Researcher: The target is a dynein light chain from rosid plants, and the binder is a 93-residue minibinder.

Target sequence: MSGGRRRSFCGTHVDLGDVFAINGVKVVSADMPPFMQIHAVDCARKTFDSMEKFTSKTLALTLKKEFDGVYGPAWHCIVGTSFGSFVTHSVGGFLYFSMDQKLYILLFKTTVQKAD

Starting binder: ESYRIPGALYVAREGDRLRAEHRGRTVLVDFLDEIVDHFPQVQRVPPPSGEPRYQVLPDRDDRPRVFRVEDGRAEEVDLDDVEGLAVVFDPRQ

Here is the predicted structure of the unmutated complex.
Amino acid sequence: MSGGRRRSFCGTHVDLGDVFAINGVKVVSADMPPFMQIHAVDCARKTFDSMEKFTSKTLALTLKKEFDGVYGPAWHCIVGTSFGSFVTHSVGGFLYFSMDQKLYILLFKTTVQKAD
Amino acid sequence: ESYRIPGALYVAREGDRLRAEHRGRTVLVDFLDEIVDHFPQVQRVPPPSGEPRYQVLPDRDDRPRVFRVEDGRAEEVDLDDVEGLAVVFDPRQ
């Protein structure tokens, strides 16, 4: 079905807020299609829950690699509890969210340029 | 061939002020939050409330640069000294 449908679930009506709440997520800021936001949140939750010993590096790298693989490069990711940034990003390629009210995740896309 | 993050914002301390450079244009600011006034294409990503706060930006080789921020003033620190912070910038590090 082309872009006229509002749901992707099998006959259920679940808004983004419910998906985020189930995953312990709050979206701070987004310029990203809902299906990509769901993908990022699900990937972050599964990655975090699967780690025997959590490291921010593993989470950031996993998200970056997943998004490069599915949506094409170049994705960048920052994971921490007390950071900010100033970025430019491709349209539709920006998501900043918290997980478990403590961990903050910034995921954003840029083009790449050849170095001089 | 190597690749760079297009449109990266570069910040360095210059005396009591900050020198910010974006796409070849340079300004001097007193506070990091002034940056968006000069560079409207730059998206501010605010830190969560509380202190200390850290700002993460790429350098010219697309390596992470981390600044500890107090009262809008910034001092560079090593990423390795910031517990629990991970930065993965593509490209080519």

Where is the site?

Modeller: It spans the target's strands around H76 to V87, a helix carrying K57 and K64, and the C-terminal stretch. All structures and changes in binding here are computed, not measured. Replaced residues are always the binder's, and the partners they touch are the target's.

Researcher: Binder H22, on a strand, rests against target T88. What does H22F do?

Modeller: It is strongly disfavored by the calculation. No reliable bound arrangement emerges, so any reason is tentative, but a larger ring without histidine's polar nitrogens may not fit there.

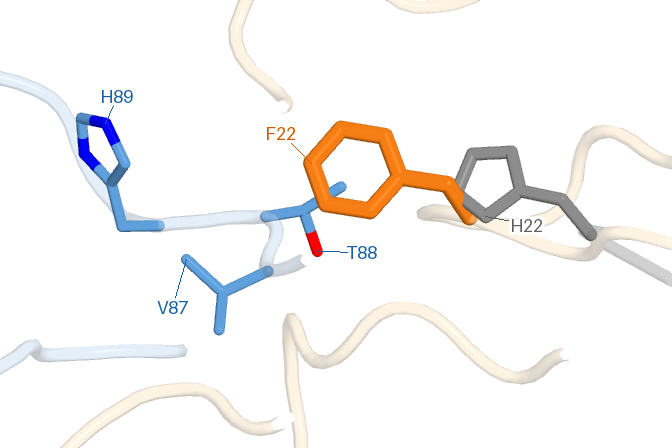
H22F beside target V87, T88 and H89, with the old side chain gray, the new one orange and target residues blue. Here and below, any dashes link polar atoms that lie close in one sampled model; the description keeps to bonds found in a majority of the models.

Researcher: What about the loop replacements P46Q and S49D together? P46 hydrogen-bonds through its backbone to Y96, while S49 has no lasting partner.

Modeller: Predicted binding is stronger, and this becomes the incumbent. Q46 only grazes F83, G84 and Y96, and D49 grazes Y104. However, binder Q43 gains a hydrogen bond to H89, P47 meets Y104, and P48 trades S82 for V28. The loop may settle better, though neither replacement can be credited alone.

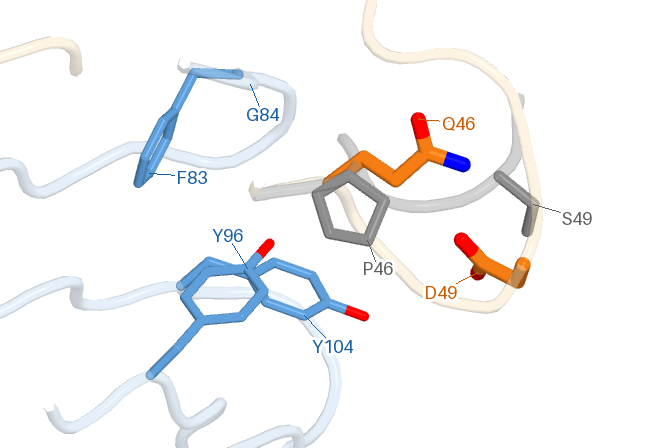
P46Q and S49D with target F83, G84, Y96 and Y104.

Researcher: I35, in the binder's helix, leans on F86. How does I35T fare?

Modeller: It is predicted to impair binding. T35 loses that contact, and the binder's N-terminus lets go of K114 and A115. A smaller, polar side chain probably suits this hydrophobic spot poorly.

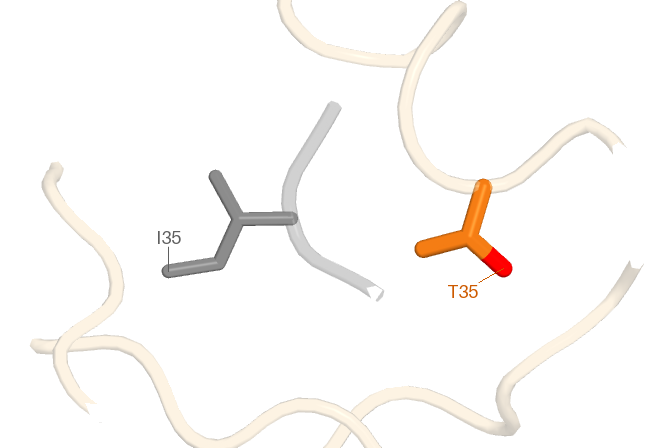
I35T, with no target residue near enough to draw.

Researcher: The backbone of strand residue Y54 hydrogen-bonds to S82 and G84. And Y54F?

Modeller: Predicted binding is much weaker, with no dependable pose. Phenylalanine could make the same backbone bonds, so the contacts don't explain this. The hydroxyl may help hold the binder's own shape.

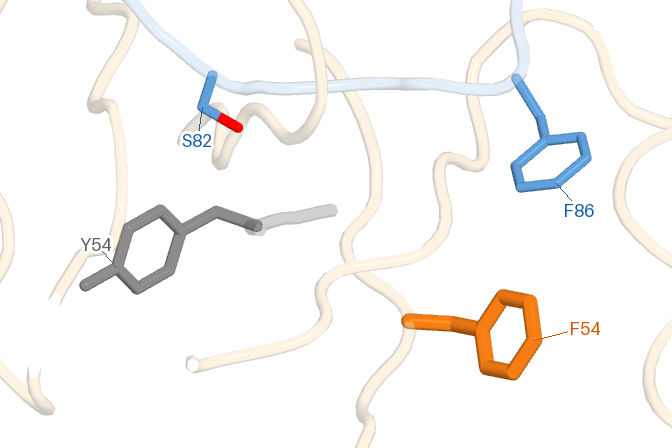
Y54F with target S82 and F86.

Researcher: Suppose D49E comes with L57W. Loop residue D49 skims Y104, and strand residue L57 lies against F86.

Modeller: The calculation heavily disfavors the pair and cannot place the binder with confidence. Tryptophan may be too bulky for leucine's space, but its effect cannot be separated from that of D49E.

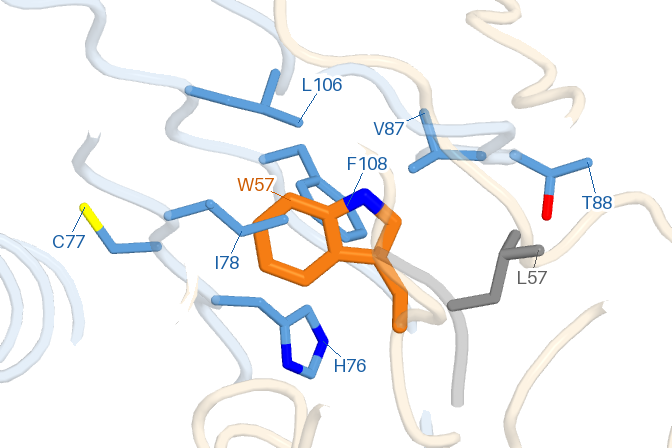
L57W with target residues including H76, I78, V87 and F108.

Researcher: E51, in a loop, only brushes S82. What happens with E51P?

Modeller: It is predicted to impair binding severely, and the pose is uncertain. So faint a contact hardly explains that. Proline may deny the loop a backbone shape it needs.

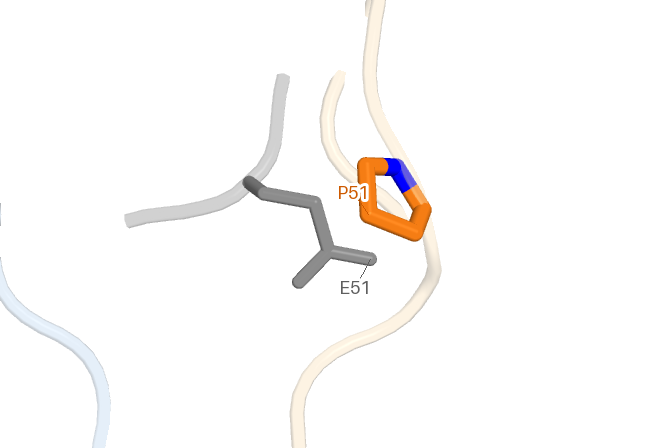
E51P, with no target residue within drawing range.

Researcher: At the N-terminus, E1 touches K114 and forms a salt bridge with it. What of E1Y?

Modeller: Predicted binding is essentially unchanged. Tyrosine still touches K114 without the charge pairing, suggesting that this salt bridge contributes little.

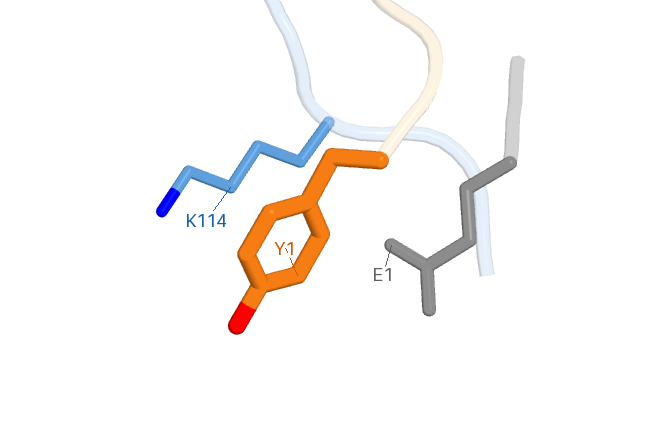
E1Y with target K114.

Researcher: P58 follows L57 on its strand and has no regular partner. How about P58R?

Modeller: This is favored by the calculation and becomes the incumbent. R58 hydrogen-bonds to H76, although binder R53 loses its backbone bond to S82. The long polar side chain may help, as may removing proline from a strand.

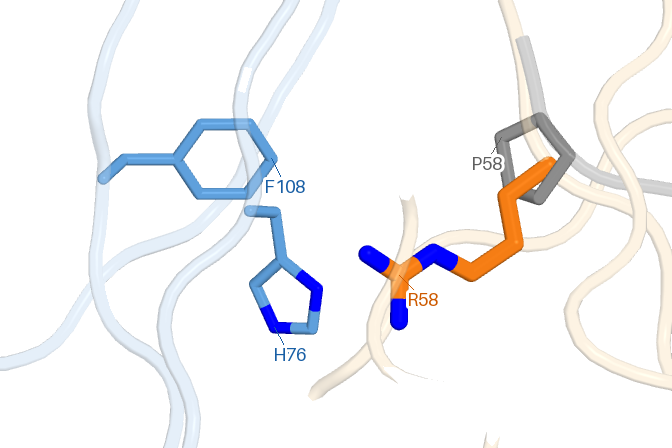
P58R with target H76 and F108.

Researcher: Consider Y3I with R92I. Strand residue Y3 contacts Q113 and K114, while loop residue R92 has no consistent contact.

Modeller: The calculation shows no clear preference. I3 only skims Q113 to A115, I92 meets V112, and binder I5 leaves T110. Gains and losses may cancel.

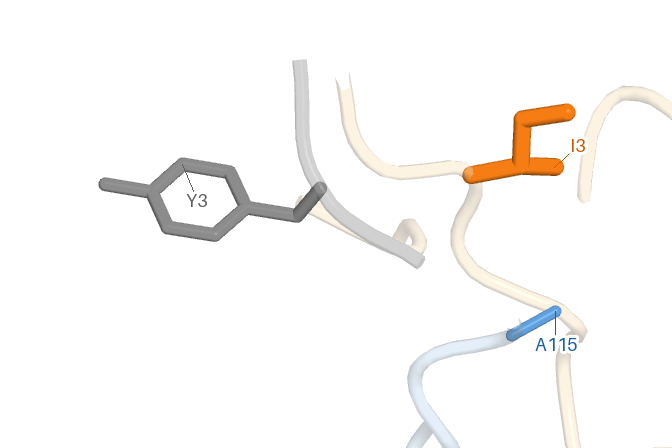
Y3I with target A115.

Researcher: Loop residue L9 also sits against F86. Does L9I matter?

Modeller: Predicted binding stays about level. I9 touches F86 and V87 only lightly, so a close fit here seems dispensable.

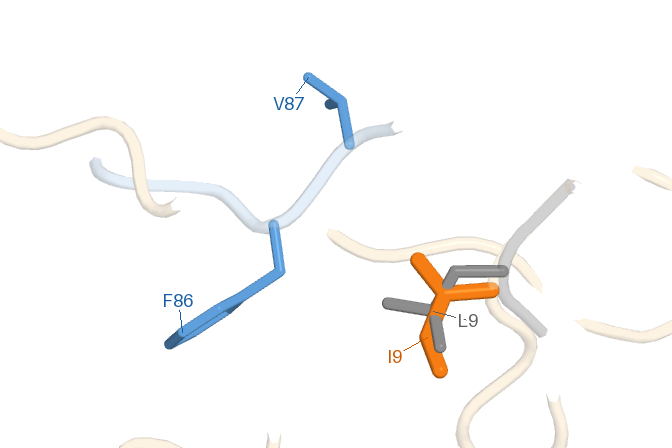
L9I with target F86 and V87.

Researcher: And P47L, where the loop proline rests on Y104?

Modeller: It is neither favored nor disfavored. Leucine keeps Y104 and adds S82, while binder Y3 reaches V112. Either nonpolar side chain apparently covers the tyrosine adequately.

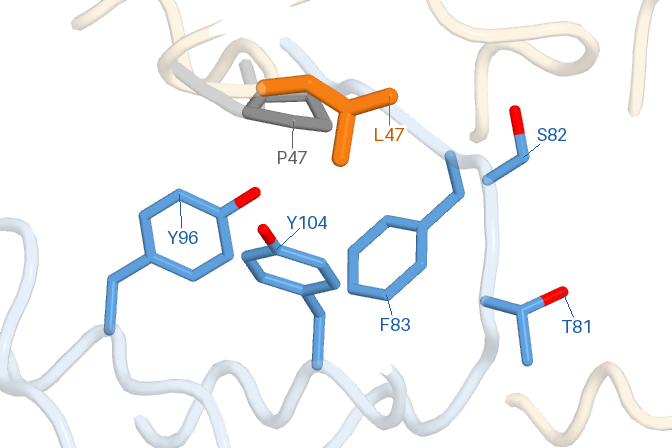
P47L with target residues including S82, F83 and Y104.

Researcher: What about P52K plus Y54N? Loop residue P52 lies against F83 and G84, and Y54's backbone bonds to S82 and G84.

Modeller: Predicted binding is far weaker. K52 has no lasting contact, and N54 keeps only the G84 bond. Either replacement could be responsible, though the result is consistent with Y54F in suggesting that this position needs tyrosine.

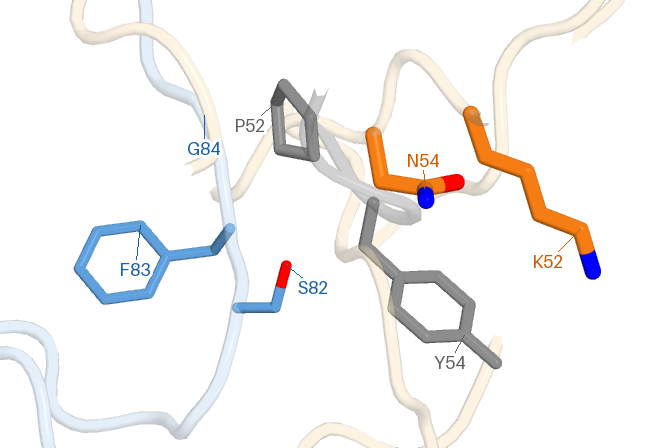
P52K and Y54N with target S82, F83 and G84.

Researcher: R58 hydrogen-bonds to H76. How does R58K compare?

Modeller: The calculation finds them about equal. Lysine merely brushes H76, while binder R92 meets P73 and nears the like-charged K64. Arginine's hydrogen bond therefore seems optional, and the earlier gain may reflect positive charge or the removal of proline.

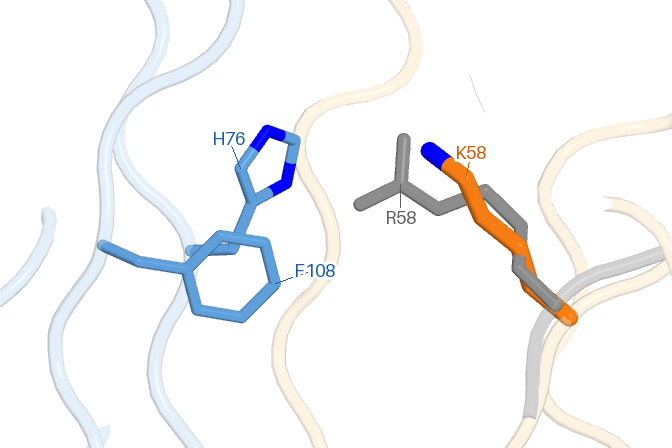
R58K with target H76 and F108.

Researcher: In the incumbent, E1 only grazes K114. What does E1H give?

Modeller: There is no real change in predicted binding. Histidine contacts D116 instead, and binder R92 touches P73. This terminus appears tolerant.

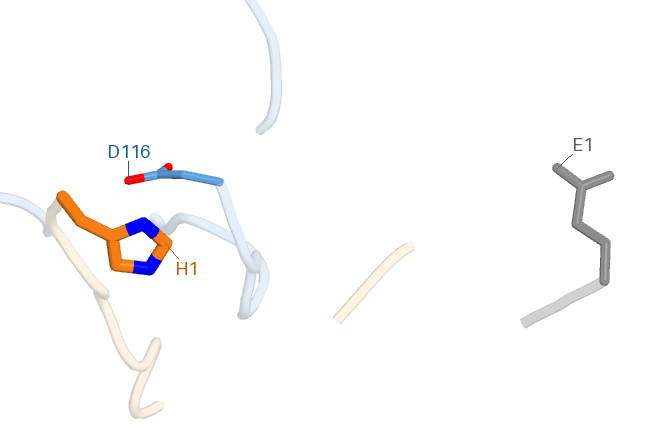
E1H with target D116.

Researcher: Back at helix residue I35, against F86, what about I35L?

Modeller: Predicted binding holds steady. Leucine keeps the F86 contact, and binder Y3 reaches V112. Set beside I35T, this suggests that hydrophobic bulk matters more than exact branching.

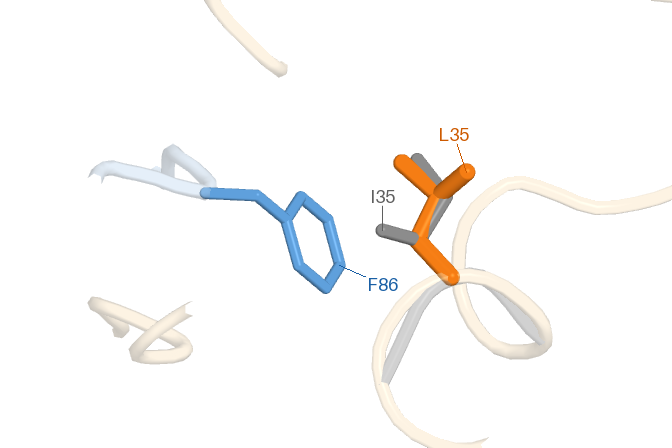
I35L with target F86.

Researcher: P6, in a loop, lies against Q113. What does P6V do?

Modeller: It is predicted to improve binding and becomes the incumbent. V6 keeps Q113 and adds a backbone hydrogen bond to T111, plausibly because valine has the amide hydrogen that proline lacks. Binder Y3 shifts from K114 to P73 and V112, while I35 loses its F86 contact and Y54 its S82 bond.

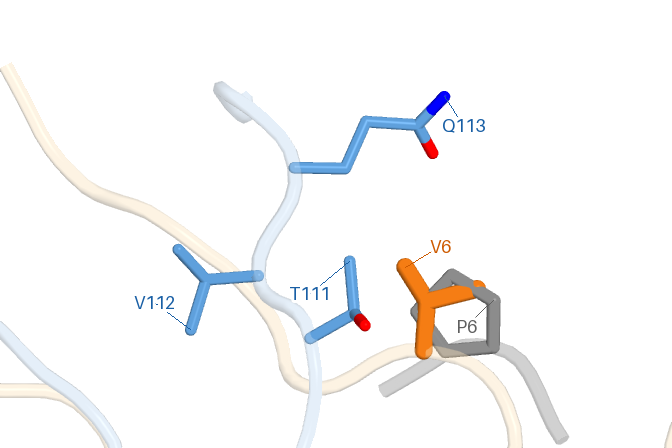
P6V with target T111, V112 and Q113.

Researcher: Helix residue L32 is another neighbor of F86. And L32A?

Modeller: The calculation is largely indifferent. Alanine still reaches F86, and backbone bonds return from binder Q46 to Y96 and from binder R53 and Y54 to S82. These may offset the lost bulk.

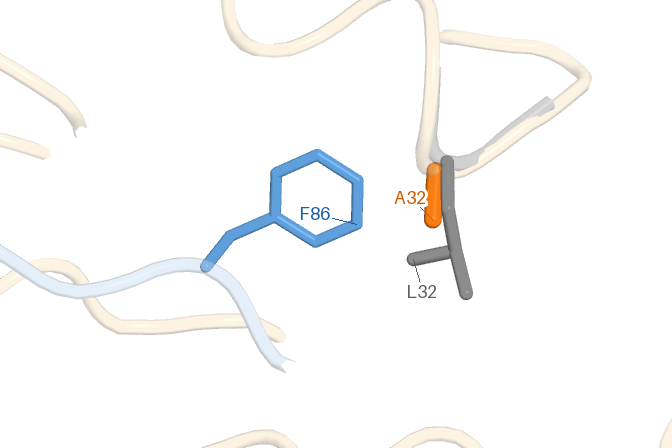
L32A with target F86.

Researcher: Strand residue R44 touches F86 as well. What about R44P?

Modeller: Predicted binding is much the same. Proline keeps the contact, while binder Q43 still touches H89 but loses its hydrogen bond there. The charge seems unnecessary, and the strand pairing comes from the flanking residues, which may be why proline is tolerated.

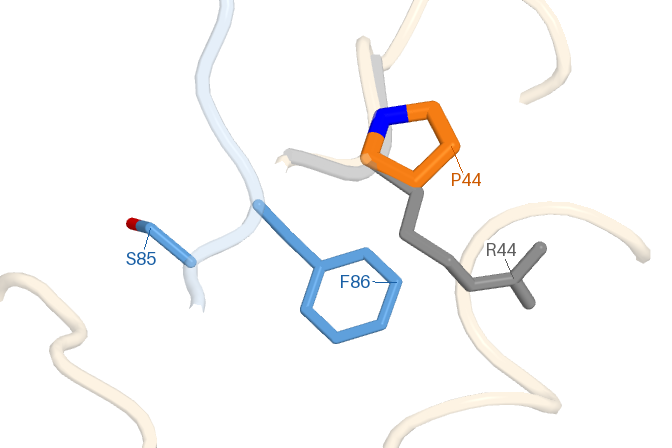
R44P with target S85 and F86.

Researcher: Which design comes out best overall?

Modeller: The one carrying P6V, P46Q, S49D and P58R. Its predicted binding is much stronger than the starting binder's, and its modelled interface is confident.

Final binder: ESYRIVGALYVAREGDRLRAEHRGRTVLVDFLDEIVDHFPQVQRVQPPDGEPRYQVLRDRDDRPRVFRVEDGRAEEVDLDDVEGLAVVFDPRQ

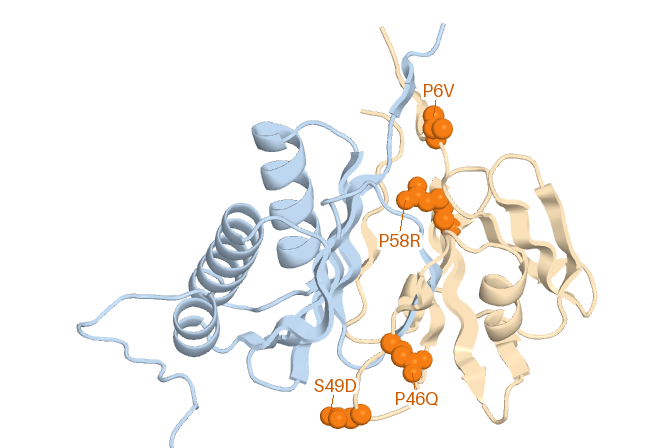
The final complex, target pale blue and binder pale orange, with side chains that differ from the start as orange spheres.

Researcher: So what does this target want from a binder?

Modeller: The predictions favor backbone pairing along its exposed strands. Binder Q43 and V45 pair with target V87 and S85, Y54 and V56 with G84, A86 and V88 with V79 and C77, and S2, R4 and V6 with the C-terminal stretch.

They also favor nonpolar cover. Binder L9, L32, V36, V42 and L57 surround target F86, V45 meets F94, Y96 and L106, and V88 and F89 cover the helix and the patch around I78. Binder position 35 does better with isoleucine or leucine than threonine, 58 with arginine or lysine than proline, and 6 with valine than proline. Q46 and D49 are supported only as a pair, while positions 1, 9, 32, 44 and 47 tolerate the replacements tried.

The calculations argue for keeping binder H22 and Y54, even against similar aromatic rings, and for avoiding proline at 51 and the combinations D49E with L57W and P52K with Y54N.